Designing a nanobody against a Zn-ribbon OB-fold protein

The target is a Zn-ribbon domain-containing OB-fold protein from Chloroflexota, possibly one domain of it: MADEYPYLLPQPDALTQGYWDALKEHRLVLQRCRSCQTFQHPPDRTCRFCPDEDMTWEEVSGKGTLYTYVIVTQGILGPWRGHDPYNVIQVLPNEVDPASVSVHNNATYNVVYGNAVEVDNDDLEVGMAMEAVFDDVTDDVTILRWKPVS

The starting nanobody, numbered sequentially like the target, is: QVQLQESGGGLVQAGGSLRLSCTVSGRTYGYNLDGWFRQAAGKGREFVAAMLVGFGLTYHTDSVKGRFTISKDSAKNTMYLQMNSLKPEDTAVYYCAHANGAVIDLGDLSKYNWGQGTQVTVSS

Predicted starting complex, target first:
Amino acid sequence: MADEYPYLLPQPDALTQGYWDALKEHRLVLQRCRSCQTFQHPPDRTCRFCPDEDMTWEEVSGKGTLYTYVIVTQGILGPWRGHDPYNVIQVLPNEVDPASVSVHNNATYNVVYGNAVEVDNDDLEVGMAMEAVFDDVTDDVTILRWKPVS
Amino acid sequence: QVQLQESGGGLVQAGGSLRLSCTVSGRTYGYNLDGWFRQAAGKGREFVAAMLVGFGLTYHTDSVKGRFTISKDSAKNTMYLQMNSLKPEDTAVYYCAHANGAVIDLGDLSKYNWGQGTQVTVSS
Repeated sequence: MADEYPYLLPQPDALTQGYWDALKEHRLVLQRCRSCQTFQHPPDRTCRFCPDEDMTWEEVSGKGTLYTYVIVTQGILGPWRGHDPYNVIQVLPNEVDPASVSVHNNATYNVVYGNAVEVDNDDLEVGMAMEAVFDDVTDDVTILRWKPVS
Repeated sequence: QVQLQESGGGLVQAGGSLRLSCTVSGRTYGYNLDGWFRQAAGKGREFVAAMLVGFGLTYHTDSVKGRFTISKDSAKNTMYLQMNSLKPEDTAVYYCAHANGAVIDLGDLSKYNWGQGTQVTVSS
């Protein structure tokens, strides 16, 4: 739903199940086309880069660079008082060719979304090195977050 | 210069629907917030809904959640607010708004470029 913040619990399906299963094991996987060897995220039934439909899951390092971010603040607008600022980030995994990143329908493809943790919002800078943090939010669901590499 | 043009306001009976449009021109590079605010007579301008362009994320204030939907047609550079199940309390001048940059403060109205506004009147 358009009002749901991306931190709500995911609804895995057959297409995304490999991704969510790996997160529960504290592993980050991305789709990779067997034919053209291009990484792909989010998952799809077919390759976006060639006519092949033979997609696999491949584990990646969990390291990348901060591709972009926004800081959402909610100041005092009558009913919105007291809400803390939060970030939404996109990370380019080290294994992903930057030339494969694209924007369609207001979303950026071949970057991995999350939240930056263990860093102040004011210290975020595009290009900084990031590593995956696996946040076990329930017994059944792990959410991907990112922290700076120190 | 960012320029915003609203349309689609009017008079509607309670329970009815309207769709507002906002065309944004003069946009610069980078991630943006496009949104809707409203101002009832004698009241301050309040947040209604917003979209974080480039992230595909939307936000709605609680009083309109489930009734209003923000969307965008990227080919036409036009943002929409679909307003269903309208109530007399929704009567206001509706403004589209644009903010540029990585830091989005919904409460700092000085950071926004504004349209002229379009009147929505919901009769009982």

All structures and binding effects here are computed, not measured.

Does the Y31V variant improve on the starting design? Yes, predicted binding improves. The starting nanobody cannot be placed on the target with confidence, but the variant can, with V31 in its CDR1 resting against target V70. A compact, nonpolar valine probably suits this spot better than a long aromatic side chain. Y31V becomes the reference, the best design so far, on which further substitutions are made.

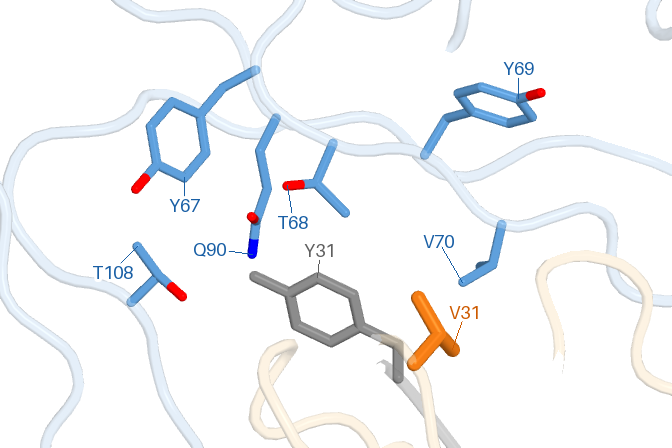
Y31V near target Y69 and V70, with the old side chain gray, the new one orange and target residues blue. Here and below, any dashes link polar atoms that lie close in one sampled model; the text counts only contacts that most of the models share.

True or false: V53A/F55L would boost affinity for the target. False; predicted affinity falls sharply. In the reference's CDR2, V53 lies against target N106, while F55 reaches target T68, Y69, V70, V88, I89, Q90 and Y113. Shrinking both side chains leaves no reliable binding position. Losing the broad phenyl ring is a plausible cause, though this variant cannot separate the two substitutions.

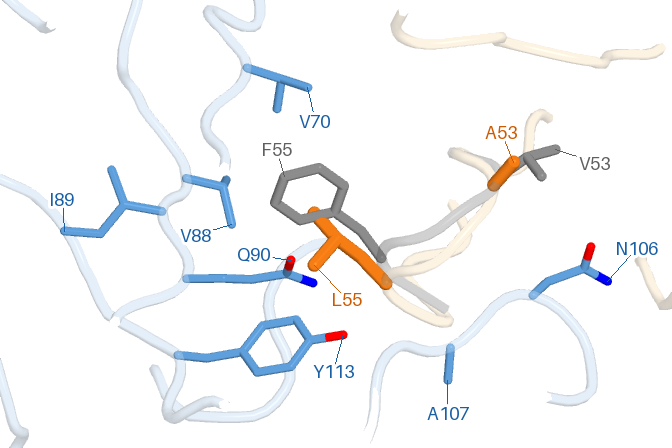
V53A/F55L laid onto the earlier design's pose, near target V70, V88, Q90, N106 and Y113.

How does G54N/Y59I affect binding? Modelled binding is impaired, and the placement becomes uncertain. The backbone of binder G54 normally hydrogen-bonds with target Q90, N106 and T108, whereas Y59 only grazes target V72 and Y86. Glycine permits close approaches and backbone angles that other residues find difficult, so asparagine may disturb those bonds. Y59I could also contribute.

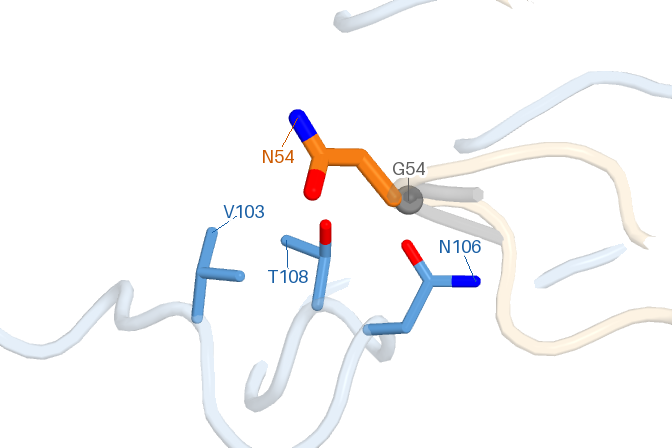
G54N near target V103, N106 and T108.

Is L57K harmful or helpful? Harmful, by the prediction. L57 in CDR2 packs against target V88, and with lysine the model no longer settles on a complex. A charged group is costly to shield from water, which may make it a poor replacement beside this nonpolar residue. The reference keeps L57.

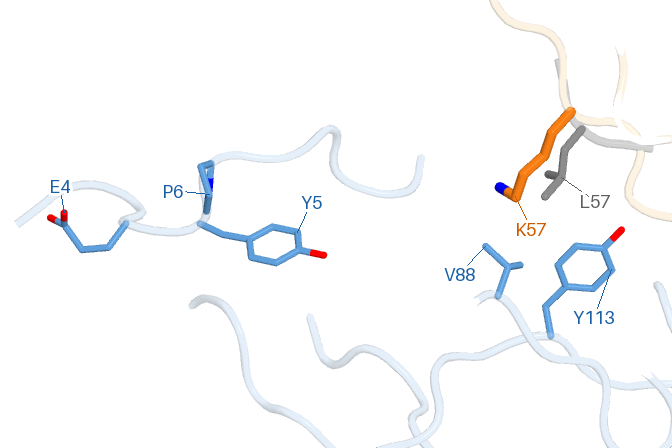
L57K near target P6, V88 and Y113.

What is the verdict on Y59R/G107I? Strongly detrimental to computed binding. Both original residues make only glancing contact, Y59 with target V72 and Y86, and G107 in CDR3 with target I76. Yet the variant has no dependable pose. Arginine brings charge to a largely nonpolar patch and isoleucine restricts a flexible backbone, so either could be responsible.

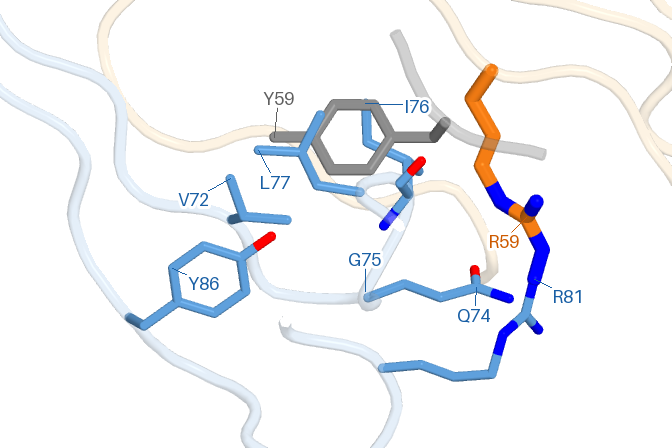
Y59R near target V72, L77, R81 and Y86.

Does V31N represent an improvement? No, it is a predicted regression. Asparagine is close to valine in size but polar, and the well-defined complex in which binder V31 meets target V70 is lost. This suggests that being smaller than the original tyrosine is not enough, and that valine's nonpolar surface matters too.

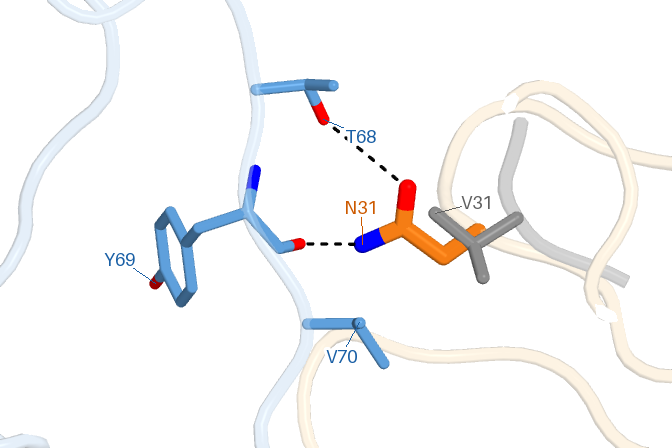
V31N near target T68, Y69 and V70.

True or false: L106F would raise affinity. True, predicted affinity goes up. L106 in CDR3 merely brushes target Q74, while phenylalanine packs against target V72, Q74 and I76. The larger ring appears to cover surface that leucine leaves unused, and the gain comes despite binder F55 losing touch with target I89. The reference is now Y31V/L106F.

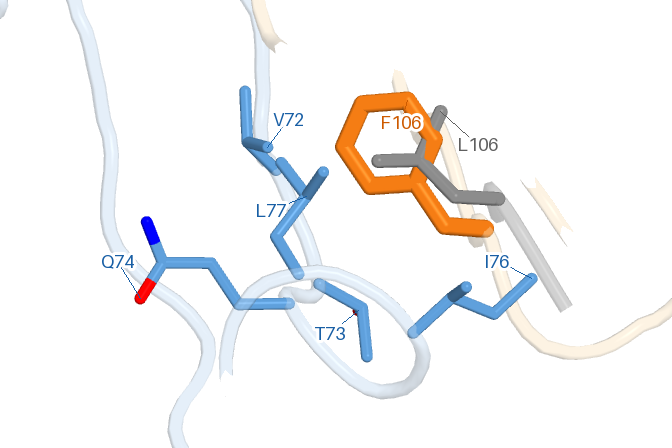
L106F near target V72, Q74 and I76.

What does Y59F/G107Y do to binding? Modelled binding improves. Without the tyrosine hydroxyl, binder position 59 goes from grazing target V72 and Y86 to packing on V72 and L77. Binder Y107 lies against target Q74, where glycine only skimmed I76. Elsewhere, binder D105 gains a hydrogen bond to target Q74, and framework D62 forms a salt bridge with target R81, although this also puts binder K65 near that like charge. Fuller packing probably helps, but neither substitution can be credited alone. Both join the reference.

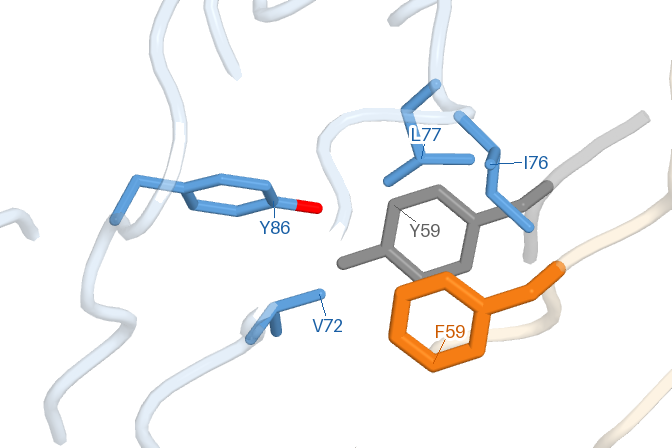
Y59F near target V72, I76, L77 and Y86.

Is A102V/V103I harmful or helpful? Neither, according to the model. These CDR3 residues keep their roles: position 102 packs on target Y69 and bonds backbone to backbone with I71, and position 103 packs on I71. Binder I104 picks up target V72, and binder K65 moves away from target R81, without a clear benefit. A little extra bulk seems tolerated, but the pair is not carried forward.

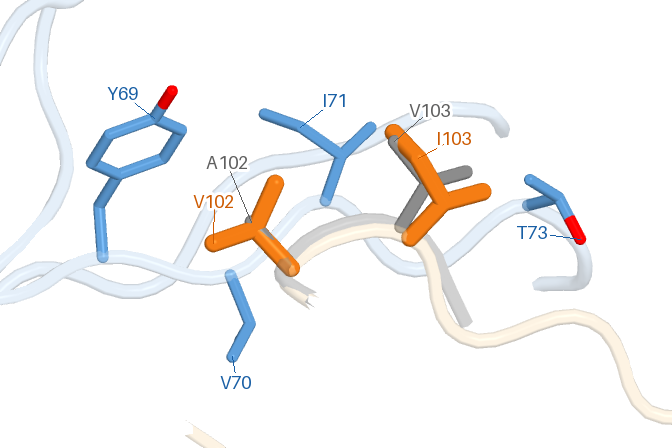
A102V/V103I near target Y69, V70 and I71.

What is the verdict on V31R/Y107L? Detrimental to predicted binding. Binder R31 still touches target V70 and adds a hydrogen bond to the backbone of Y69, while L107 reaches target I76 as well as Q74. Binder I104 and D105 also gain some packing. However, F59 loses target V72, and D105 loses its hydrogen bond to target Q74. Those losses may outweigh the gains, though they cannot be assigned to either substitution.

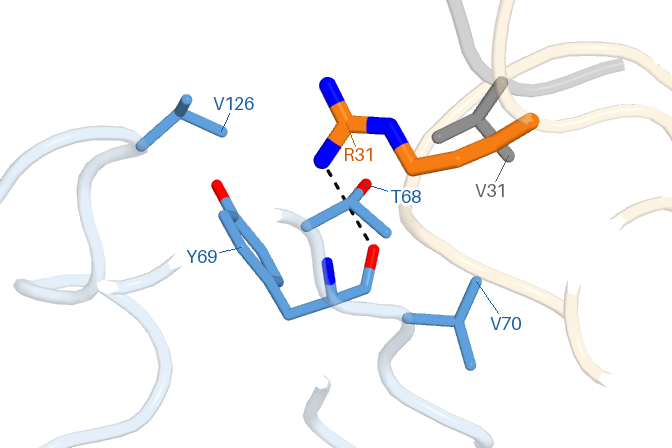
V31R near target Y69, V70 and V126.

Does F55S improve binding? No, the model predicts a severe regression. Binder F55 spans target T68, Y69, V70, V88, Q90 and Y113, and its backbone hydrogen-bonds to N106 and Y113. Small, polar serine cannot cover that area, and the nanobody is left without a convincing placement. Since nothing else is substituted, this points to the ring as an anchor of the interface.

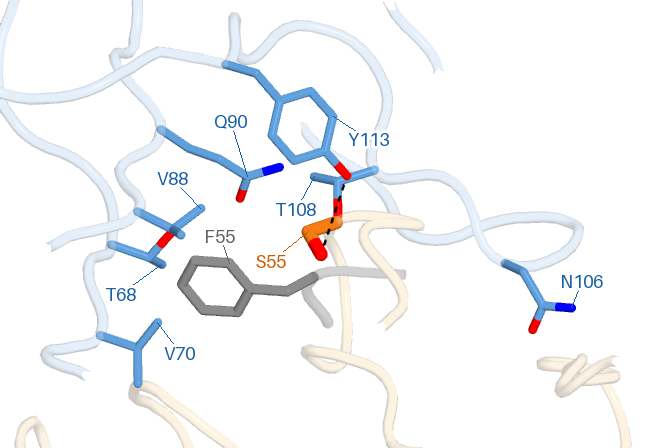
F55S near target T68, V70, V88, Q90 and Y113.

True or false: L52F would boost affinity. False; predicted affinity drops steeply. L52 in CDR2 packs on target V70 and makes a backbone hydrogen bond to target N106. Phenylalanine adds contact with target V72 but loses that bond, and the hydrogen bonds from binder D105 and F106 to target Q74 disappear too. The ring may be too bulky here, displacing both CDR2 and CDR3.

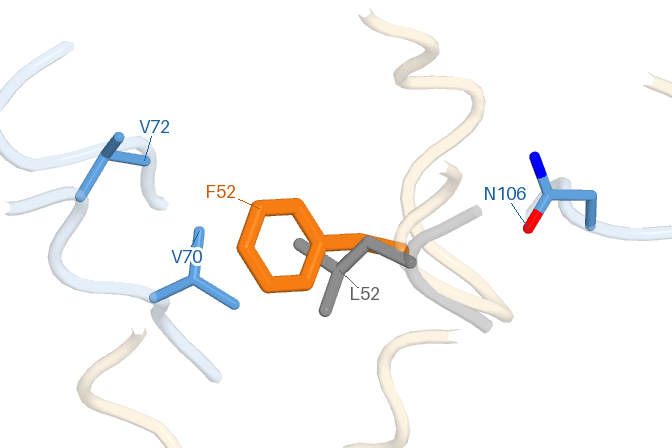
L52F near target V70, V72 and N106.

How does binding fare with F55M? It is predicted to be impaired. Methionine preserves the backbone bonds and still reaches target T68, V70, V88 and Q90, but stops packing on Y69 and Y113. Binder G54 also loses its bond to target Q90, and F59 slips off target L77. The penalty is milder than with serine, suggesting that a flexible nonpolar chain can partly stand in for the flat ring.

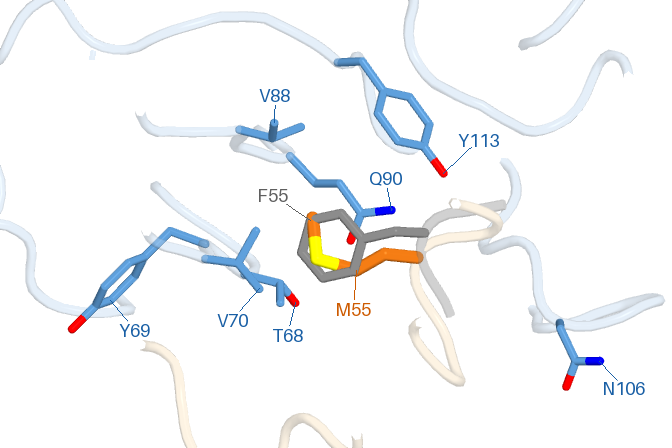
F55M near target Y69, V70, V88, Q90 and Y113.

Is D105F harmful or helpful? Very harmful, in the prediction. D105 in CDR3 rests on target T73 and hydrogen-bonds to Q74. Phenylalanine retains the packing but has no polar group for the bond. Binder F59 loses target V72, while F106 gains it and F55 regains target I89. This site probably prefers a polar partner, although one missing bond may not explain so large a drop.

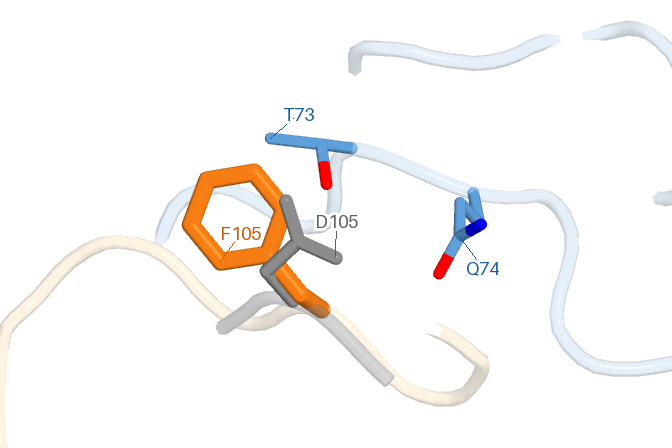
D105F near target T73 and Q74.

What is the verdict on F106T? Strongly detrimental to modelled binding. In the reference, binder F106 packs on target Q74 and I76 and bonds to Q74 through its backbone. With threonine, no trustworthy complex emerges. Together with the gain from leucine to phenylalanine, this suggests that the position needs a large nonpolar side chain.

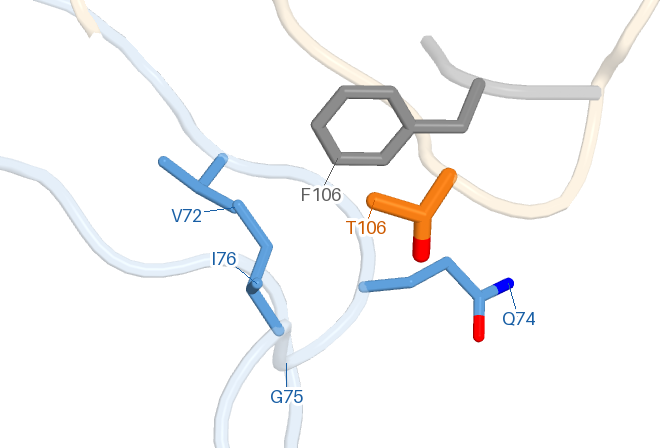
F106T near target V72, Q74 and I76.

Does A102V/S110D represent an improvement? No; predicted binding is neither better nor worse. Binder V102 again maintains the packing on target Y69 and the backbone bond with I71. Position 110 in CDR3 has no lasting target contact as serine or aspartate, so the added charge has no evident partner. Binder I104 gains target V72 as V103 loses its packing on target I71. The reference stays as it is.

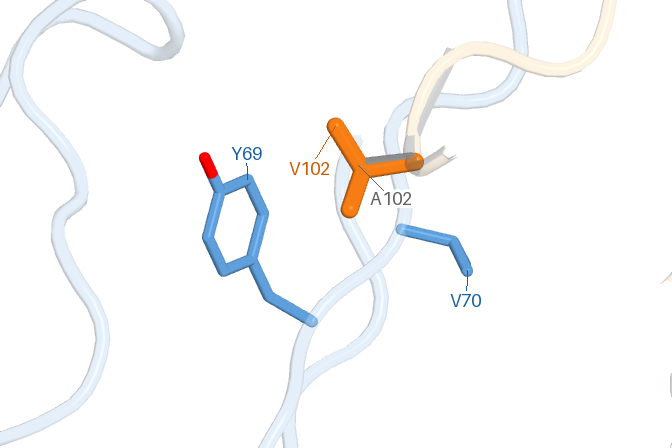
A102V near target Y69 and V70.

True or false: M51S would raise affinity. False; computed affinity stays about level. M51 in CDR2 packs against target N106, and serine hydrogen-bonds to the same residue instead. Meanwhile, binder I104 picks up target V70 as V31 lets go of it. The exchanges seem to balance, as an asparagine can offer either kind of contact. The reference retains M51.

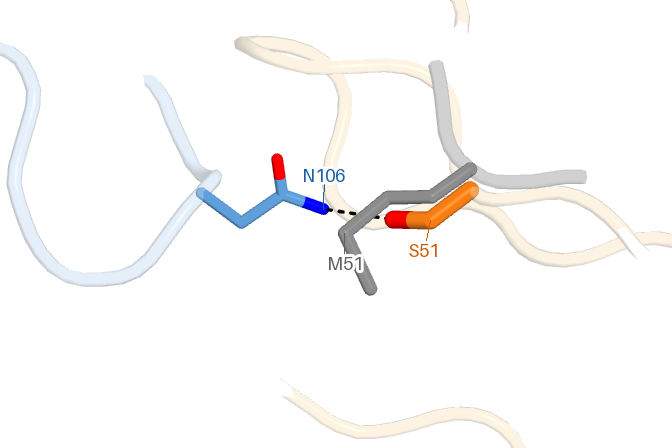
M51S beside target N106.

What is the binding outcome of A102W? Predicted binding is badly impaired. Tryptophan keeps the contacts with target Y69 and I71 and extends to V126, and binder L57, I104 and F106 gain packing too. But F59 loses target V72, and the salt bridge from binder D62 to target R81 breaks. Since valine is tolerated here, the much larger ring probably shifts the nanobody into a poorer fit despite the added contacts.

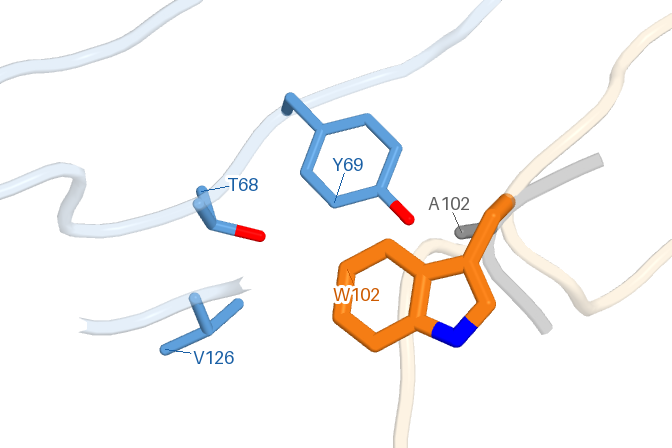
A102W near target T68, Y69 and V126.

The best design overall is Y31V/Y59F/L106F/G107Y. Its predicted binding is far better than that of the starting nanobody, and its interface is modelled with moderate confidence.

Its sequence is: QVQLQESGGGLVQAGGSLRLSCTVSGRTYGVNLDGWFRQAAGKGREFVAAMLVGFGLTFHTDSVKGRFTISKDSAKNTMYLQMNSLKPEDTAVYYCAHANGAVIDFYDLSKYNWGQGTQVTVSS

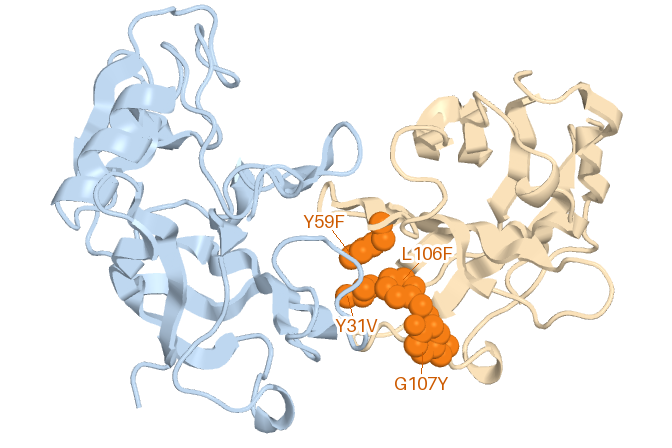
The final complex, with the target pale blue, the binder pale orange and the side chains that differ from the start as orange spheres.

What does this target want from a binder? The predictions favor two loops held by backbone hydrogen bonds and supported by well-sized nonpolar side chains. In CDR2, the backbone of G54, F55 and G56 meets target N106 and nearby residues, while the F55 ring covers the patch around target V70, V88 and Y113. In CDR3, the backbone of A102 and I104 pairs with target I71 and T73, the polar D105 bonds to target Q74, and the large F106 covers Q74 and I76.

Around these anchors, the predictions favor valine at binder position 31 and leucine at 52, both against target V70, and leucine at 57 against target V88. F59 and Y107 are favored as a pair, and the resulting complex includes a salt bridge from binder D62 to target R81. Glycine is the safer choice at 54, though its replacement is tested only alongside another substitution. Serine at 51 and modest changes at 102, 103 and 110 appear tolerated without gain.

The predictions argue against shrinking binder F55 or F106, putting asparagine at 31 or lysine at 57, and placing bulky rings at 52, 102 or 105. They favor added bulk only where it leaves the existing hydrogen bonds and main packing contacts in place.